# Mutating a nanobody against the QdtA cupin domain

The target is a sugar 3,4-ketoisomerase QdtA cupin domain-containing protein from Nitrosomonadales: MDKQLIQRVKLLDLVCNEDDRGSLVVIEEQDNLPFIPKRIFFINVHSSSSVRAGHSSSSEELIVAVNGAVTIDLDNGEQQISLRLEEKNKALWLRPGVWLKLTEFTPGTILLVAASILFSETQYFKKPQRLSVD

The starting binder is a nanobody: QVQLQESGGGLVQPGGSLRLSCAASGLIVRFAFASWYRQAPGKERELVATTQPAPSDTQYADSVKGRFTISRDNAKNTVSLQMNSLKPEDTAVYYCNLGGIFDDPDIEYWGQGTQVTVSS

In silico complex, binder last:
């Protein structure tokens, strides 16, 4: 079940099929992909002491821990929460302007990130921004 | 290891121009917040210009608006500050400041500074 954590932040369930050989996790427009991506990238983290981001942006983002786990601090300008993202069948959806910081990685964590606008068109801010409606 | 090397400072007459350059290694300028600061003798360091990876998002201190232009060259991995119509009050040490957008937000890198002197 999809869950709104705070305004402009949702945790989505991804389709996942598992058996003895492994798992298939699906990100598809009609079910669990809330925007059309213009950019997809991976973050591969070797050390648990890594800290990343500490910003908000003008893009929507979908974040999946395809391997490992991370703590995500989130701030929409009104509320702050922390989320442990550790299941590969969960996707964090951020609307534009939501601030995040990534901490407490397990070693070898891989995050998949999809974004709604090109990097060359993305604005980044050091603080949360109100860039979209609830 | 990140290293920033500033160049282009010097002595110039009022009304003159200088172009400062900041060459980065160990950090990709395309993926960084980029700023220039300056510090005059006896004063606190002040922000002069800042820009983001997106091409059009740039902010300037009011005292330099219309005279200074910050730019980046992603192919050369450099950040520049074009300074036109220089005034004696622009005399300062100028510092390049970079912070990785996808890195630790508490880590910023500074150059050694380059002296700009505007005098007759």
């Amino acid at each position: 079940m999809d869950k709104q954590l705070i305004q402009r932040v949702k945790l989505l369930d991804l389709v996942c099929n598992e058996d003895d050989r492994g798992s298939l996790v699906v990100i598809e427009e009609q079910d669990n992909l809330p925007f059309i991506p213009k950019r997809i990238f991976f973050i591969n983290v070797h050390s648990s002491s890594s800290v990343r981001a500490g910003h908000s942006s003008s893009s929507e983002e979908l974040i999946v821990a395809v391997n490992g786990a991370v703590t995500i601090d989130l701030d929409n300008g009104e509320q702050q929460i922390s989320l442990r993202l550790e299941e590969k069948n969960k996707a964090l959806w951020l609307r534009p302007g939501v601030w995040l910081k990534l901490t407490e990685f397990t070693p070898g964590t891989i995050l998949l990130v999809a974004a709604s606008i090109l990097f060359s068109e993305t604005q980044y801010f050091k603080k949360p921004q109100r860039l979209s409606v609830d | 290891q990140v290293q920033l090397q500033e160049s282009g400072g010097g002595l110039v007459q009022p009304g003159g121009s200088l172009r400062l350059s900041c060459a980065a290694s160990g950090l990709i300028v395309r993926f960084a917040f980029a700023s220039w600061y300056r510090q005059a003798p006896g004063k606190e360091r002040e922000l002069v210009a800042t820009t983001q990876p997106a091409p059009s998002d740039t902010q300037y201190a009011d005292s330099v608006k219309g005279r200074f232009t910050i730019s980046r060259d992603n192919a050369k991995n450099t950040v520049s500050l074009q300074m036109n119509s220089l005034k004696p009050e622009d005399t300062a040490v100028y510092y390049c400041n970079l912070g990785g957008i996808f890195d630790d937000p508490d880590i910023e890198y500074w150059g050694q500074g380059t002296q700009v002197t505007v005098s007759s």

Each chain is numbered sequentially, without an antibody scheme. All structures and outcomes come from computation, and none is measured experimentally.

The site comprises two target loop segments, Val51 to His55 and Phe119 to Lys126, and neighbouring strands. Initially, the binder's CDR1 and CDR2 lie against the second segment, while CDR3 reaches both. Each round mutates the best binder so far, called the template, and is compared with it.

## 1. Asp57 to Phe

Asp57 in CDR2 hydrogen-bonds to target Gln123. Replacing it with Phe is expected to help, and the variant becomes the template. The ring lies against target Thr122 and Gln123. This broader packing probably outweighs losing the hydrogen bond and binder Phe102's contacts with target His55 and Tyr124.

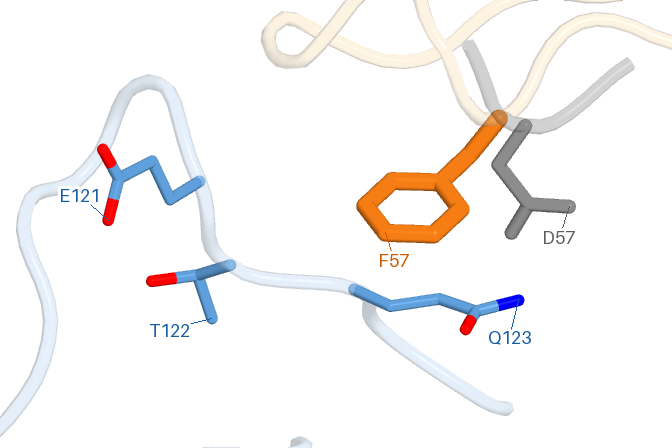
Asp57 (gray) to Phe (orange), beside target Glu121, Thr122 and Gln123 (blue). These views use one predicted model apiece and draw its polar contacts as dashes; some don't hold up in repeat predictions, and the text doesn't count them.

## 2. Ala54 to Ser

Ala54 in CDR2 rests against target Ser120 and Glu121. Ser is expected to make little difference, so the template stands. It hydrogen-bonds to the backbone of target Ser120, a gain that may only repay the cost of taking its hydroxyl out of water.

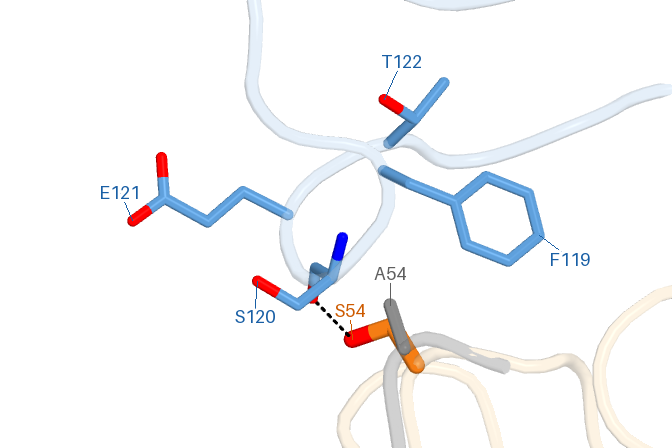
Ala54 to Ser, with target Phe119 through Thr122.

## 3. Ala54 to Leu and Phe57 to Trp

Between them, these CDR2 residues cover target Ser120 through Gln123. Enlarging both is expected to hurt badly, and neither mutation is kept. The binder cannot be placed reliably. Crowding against the target loop is plausible, but either mutation could be responsible.

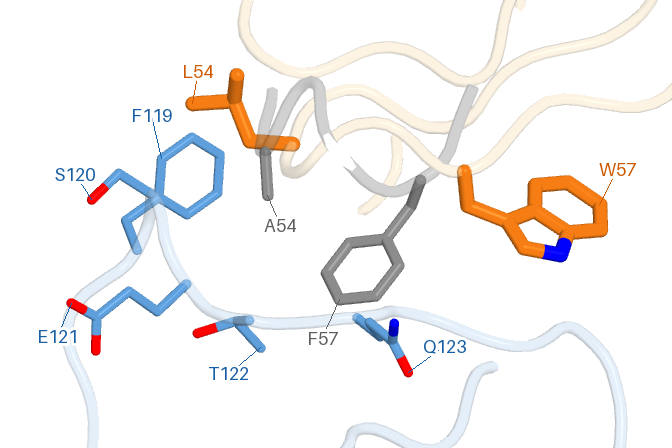
Ala54 to Leu and Phe57 to Trp, with target Phe119 through Gln123.

## 4. Gln52 to Val

Gln52 in CDR2 leans on target Tyr124 and hydrogen-bonds to its backbone. Val is expected to hurt severely, so Gln stays. No dependable binding arrangement emerges, perhaps because the short, nonpolar side chain cannot supply that anchoring bond.

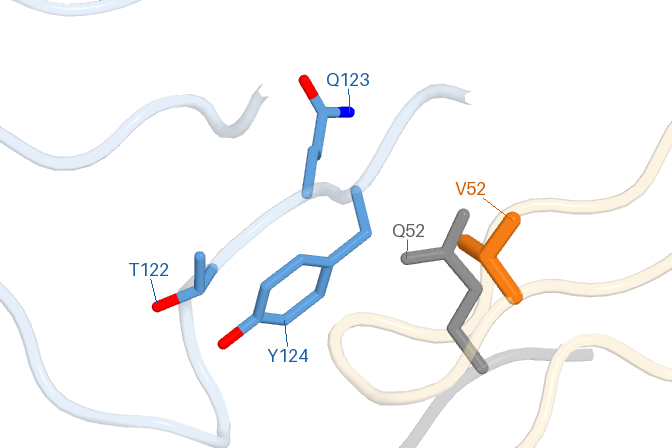
Gln52 to Val, with target Thr122, Gln123 and Tyr124.

## 5. Pro55 to Arg and Phe57 to Tyr

In CDR2, Pro55 has no consistent partner, while Phe57 meets target Thr122 and Gln123. The pair is expected to hurt and is dropped. Tyr keeps the ring's contacts, Arg only grazes target Ser120, and binder Asp103 loses its backbone bond to target Ala53. Removing proline may loosen the loop, though its effect is not isolated.

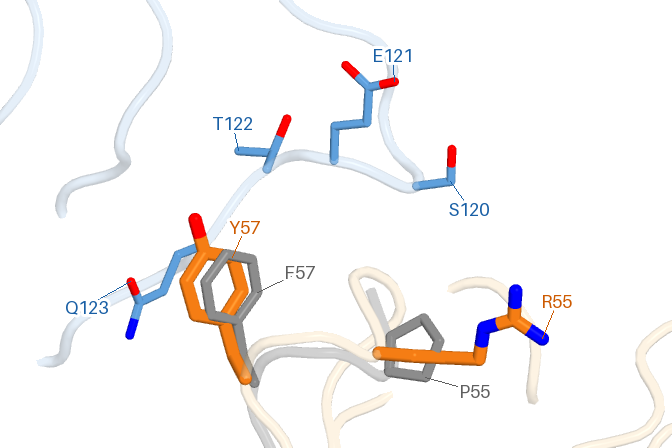
Pro55 to Arg and Phe57 to Tyr, with target Ser120 through Gln123.

## 6. Phe33 to Ile and Ile101 to Leu

Phe33 in CDR1 and Ile101 in CDR3 both touch target Tyr124. Together the mutations are expected to help, and both enter the template. Leu101 spans target Phe119 and Tyr124, whereas Ile33 makes no lasting contact and binder Asp103 loses its backbone bond to target Ala53. Leucine's shape may suit the two aromatic rings, but the credit cannot be divided.

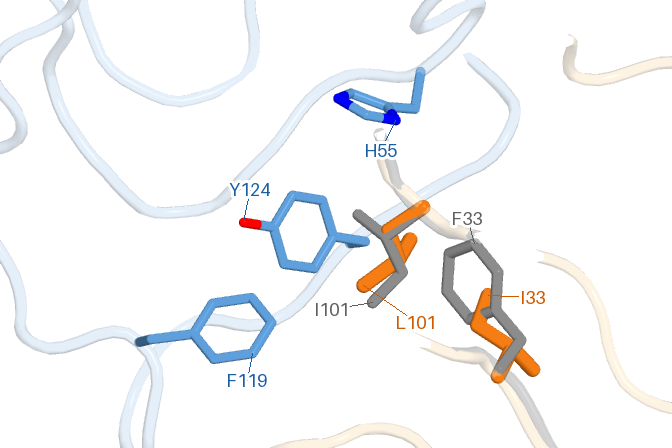
Phe33 to Ile and Ile101 to Leu, with target His55, Phe119 and Tyr124.

## 7. Phe57 to Leu and Asp103 to Gly

Phe57 covers target Thr122 and Gln123, and Asp103 in CDR3 now only brushes target Val51 through Ala53. This combination is expected to hurt greatly and is discarded. The binder's placement becomes uncertain. Glycine may make CDR3 too flexible, or Leu may fit less well than the ring.

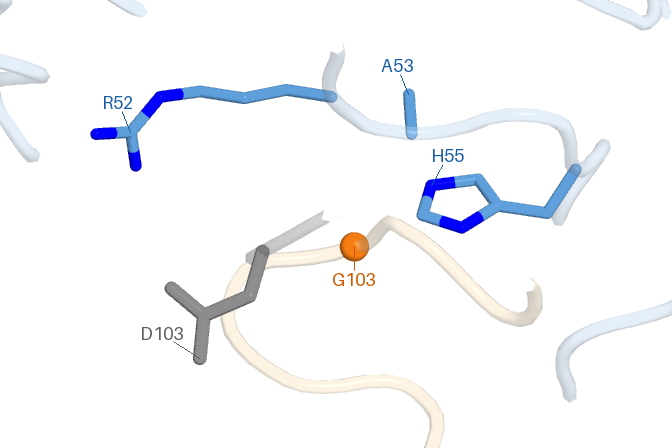
Asp103 to Gly, with the variant superimposed on the template's pose beside target Arg52, Ala53 and His55.

## 8. Gly99 to Glu and Phe102 to Trp

In CDR3, Gly99 has no stable contact, while Phe102 touches target Phe41 and Phe119 and bonds through its backbone to target Arg52. The mutations are expected to help, and both are carried forward.

Glu99 forms a salt bridge with target Lys126. Trp102 keeps the backbone bond and nestles among target strand residues Phe41, Ile43, Glu61, Leu100, Leu102 and Val113, plus loop residues Ala53 and His55. Binder Asp103 regains its bond to target Ala53. The larger ring appears to fill a mostly hydrophobic pocket, although the charge pair may also contribute.

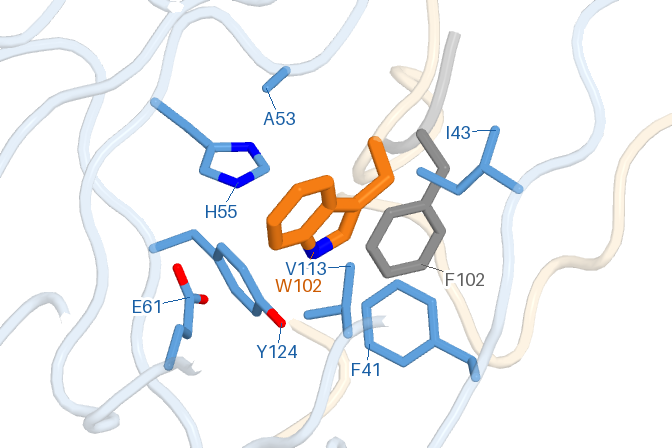
Phe102 to Trp, with target Phe41, Ile43, Ala53, His55, Glu61, Val113 and Tyr124.

## 9. Phe57 to Asp and Leu101 to Ile

Phe57 lies on target Thr122 and Gln123, and Leu101 on target Phe119 and Tyr124. Restoring the starting residues is expected to hurt, leaving the template unchanged. Asp57 scarcely reaches target Gln123. Ile101 keeps target Tyr124 and bonds through its backbone to target His55, but gives up Phe119, as does binder Pro53. Reduced nonpolar packing is the likely cost, consistent with rounds 1 and 6.

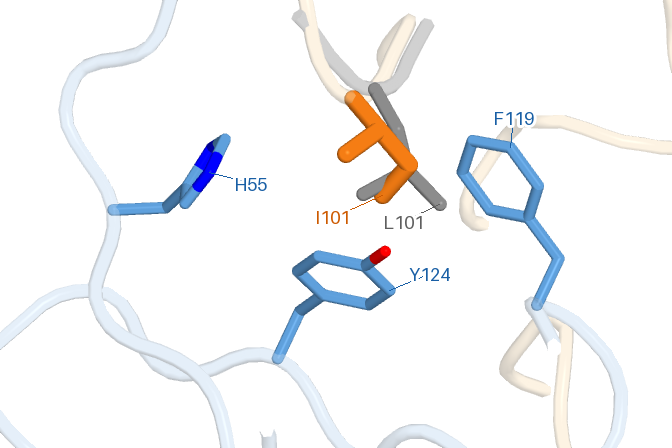
Leu101 to Ile, with target His55, Phe119 and Tyr124.

## 10. Trp102 to Ile and Asp103 to Gln

Trp102 occupies the pocket, and Asp103 pairs backbone to backbone with target Ala53. Changing both is expected to hurt substantially, and the variant is set aside. Ile102 merely skims target Arg52 and Phe119, and Gln103 skims Arg52. The vacated pocket is the likeliest cause, since Ile is much smaller than Trp.

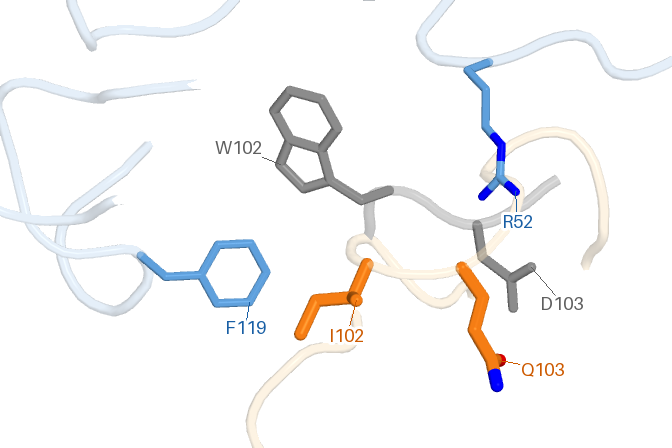
Trp102 to Ile and Asp103 to Gln, with the old binder superimposed on the new pose beside target Arg52 and Phe119.

## 11. Arg30 to Tyr and Phe57 to Met

Arg30 in CDR1 lacks a regular partner, and Phe57 sits on target Thr122 and Gln123. These mutations are expected to help and define a new template. Tyr30 joins the residues around target Phe119, while Met57 reaches target Gln123 and Phe125. Binder Ser56 gains a hydrogen bond to target Gln123, and Trp102 both touches and hydrogen-bonds to target Tyr124. The added aromatic contact, methionine's flexibility, or both may improve the fit.

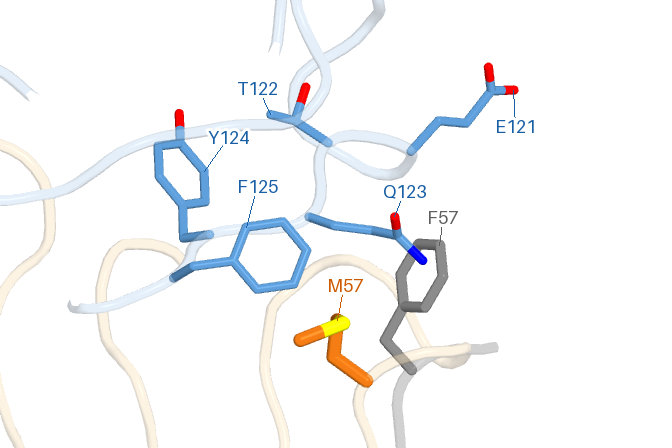
Phe57 to Met, with target Glu121 through Phe125.

## 12. Pro53 to Leu and Pro105 to Leu

Pro53 in CDR2 touches target Phe119, and Pro105 in CDR3 lies along target Val51 through Gly54. The leucines are expected to hurt considerably, so both prolines remain. Leu53 meets target Phe119 and Ser120, Leu105 shifts to target Arg52, Ala53 and His55, and Trp102 stops packing against target Tyr124. Since both leucines still make contact, the loss may lie in loop shape or rigidity.

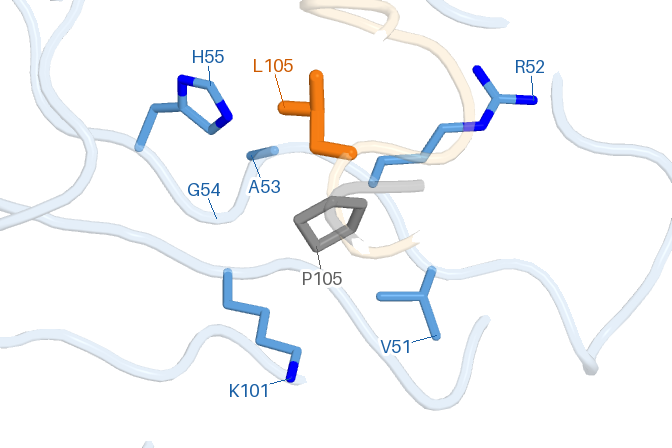
Pro105 to Leu, with target Val51 through His55 and Lys101.

## 13. Phe31 to Ile

Phe31 in CDR1 presses against target Phe119. Ile is expected to be roughly neutral and is not adopted. It preserves that contact, suggesting that an aliphatic side chain suffices. Binder Ser56, Leu101 and Trp102 lose some interactions without evident cost.

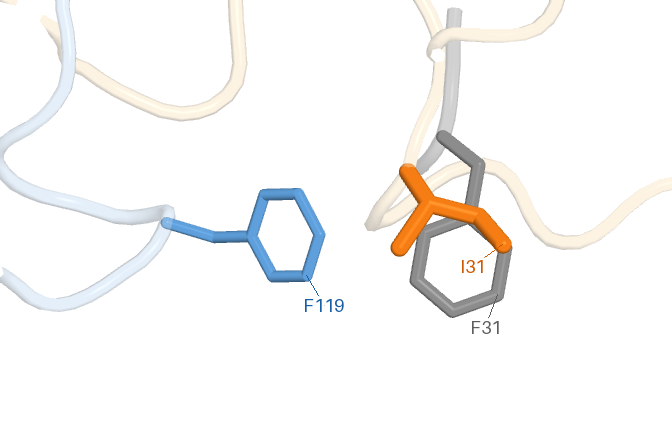
Phe31 to Ile, with target Phe119.

## 14. Pro55 to Ser and Pro105 to Gln

Pro55 grazes target Ser120, while Pro105 follows target Val51 through Gly54. Replacing them is expected to hurt markedly, and the template is retained. Ser55 has no steady partner, Gln105 keeps only target Gly54, and Trp102 loses its hold on target Tyr124. Together with round 12, this suggests that Pro105 matters, although it is never mutated alone.

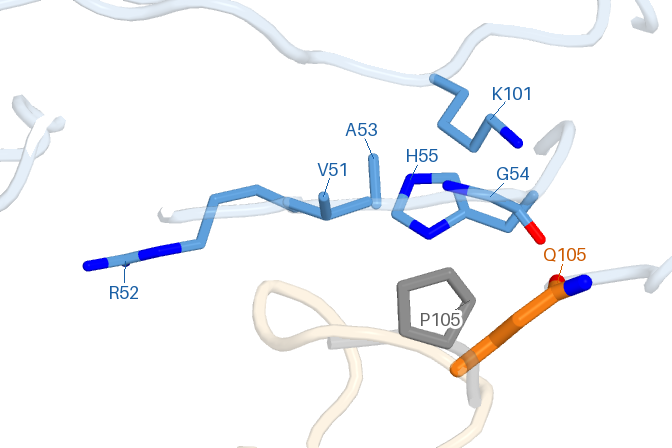
Pro105 to Gln, with target Val51 through His55 and Lys101.

## 15. Asp103 to Gln

Asp103 shares a backbone hydrogen bond with target Ala53. Gln is expected neither to help nor to hurt, so Asp stays. The bond survives, presumably because it needs no particular side chain. This points to the removal of Trp102 as the main problem in round 10.

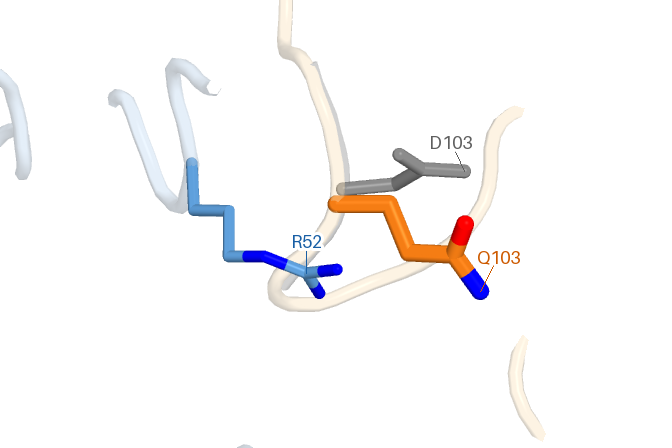
Asp103 to Gln, with target Arg52.

## 16. Phe31 to Asn and Asp104 to Ser

Phe31 contacts target Phe119, and Asp104 in CDR3 pairs its backbone with that of target Val51. The mutations are expected to hurt heavily and are not kept. Asn31 hardly reaches Phe119, while Ser104 still bonds to the Val51 backbone but without the main-chain pairing. Poorer hydrophobic packing, altered CDR3 geometry, or both could explain this.

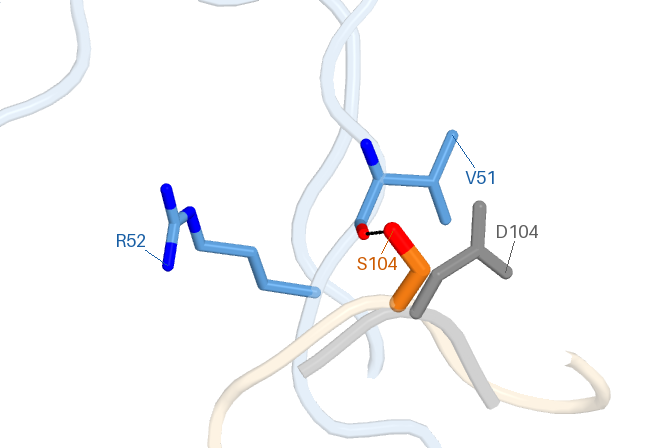
Asp104 to Ser, with target Val51 and Arg52.

## 17. Ala54 to Ser and Trp102 to Phe

Ala54 touches target Glu121, and Trp102 fills the pocket while bonding to target Tyr124. The pair is expected to hurt, so the template holds. Ser54 keeps its contact, but Phe102 retreats to target Phe119, retaining its backbone bond to target Arg52. Binder Asp103 loses its bond to target Ala53. Because Ser54 alone is neutral in round 2, the smaller ring is probably responsible.

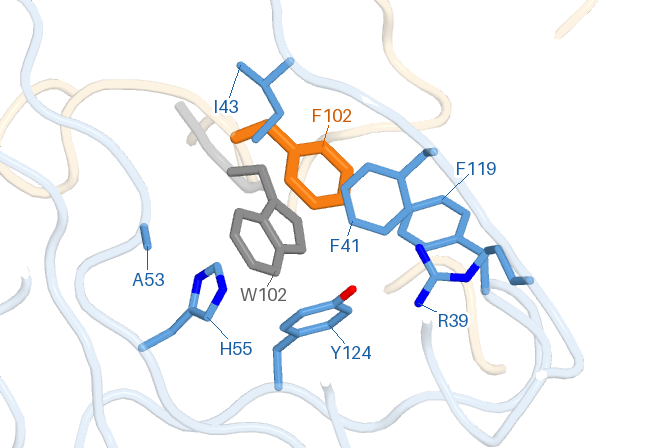
Trp102 to Phe, with target Arg39, Phe41, Ile43, Ala53, His55, Phe119 and Tyr124.

## The final design and what the target favors

The best design is the template from round 11: QVQLQESGGGLVQPGGSLRLSCAASGLIVYFAIASWYRQAPGKERELVATTQPAPSMTQYADSVKGRFTISRDNAKNTVSLQMNSLKPEDTAVYYCNLEGLWDDPDIEYWGQGTQVTVSS

It carries Tyr30, Ile33, Met57, Glu99, Leu101 and Trp102. It is predicted to be far better than the starting binder, with a confidently modelled interface.

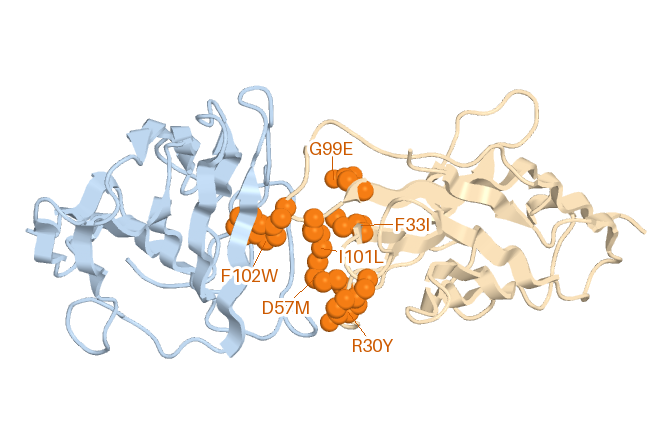
The final complex, with the target pale blue, the binder pale orange and side chains that differ from the start as orange spheres.

In the binder's CDR3, the predictions favor Trp102 in the pocket, Leu101 across target Phe119 and Tyr124, and Glu99 opposite target Lys126, although each arrives with a second mutation. Binder residues 103 to 105 follow the target's Val51 to Gly54 loop through backbone bonds and proline packing, and position 103 accepts Asp or Gln.

In CDR1 and CDR2, they favor hydrophobic cover for target Phe119 from Tyr30, Pro53 and Phe or Ile at 31. They also favor Gln52 bonding to the target backbone, a small residue at 54, and Met or Phe rather than Asp at 57.

The clearest changes to avoid are shrinking Trp102 and replacing Gln52 with Val. Paired mutations also argue, less directly, against removing the loop prolines, adding bulk at 54 and 57 together, or introducing Asn31, Gly103 or Ser104.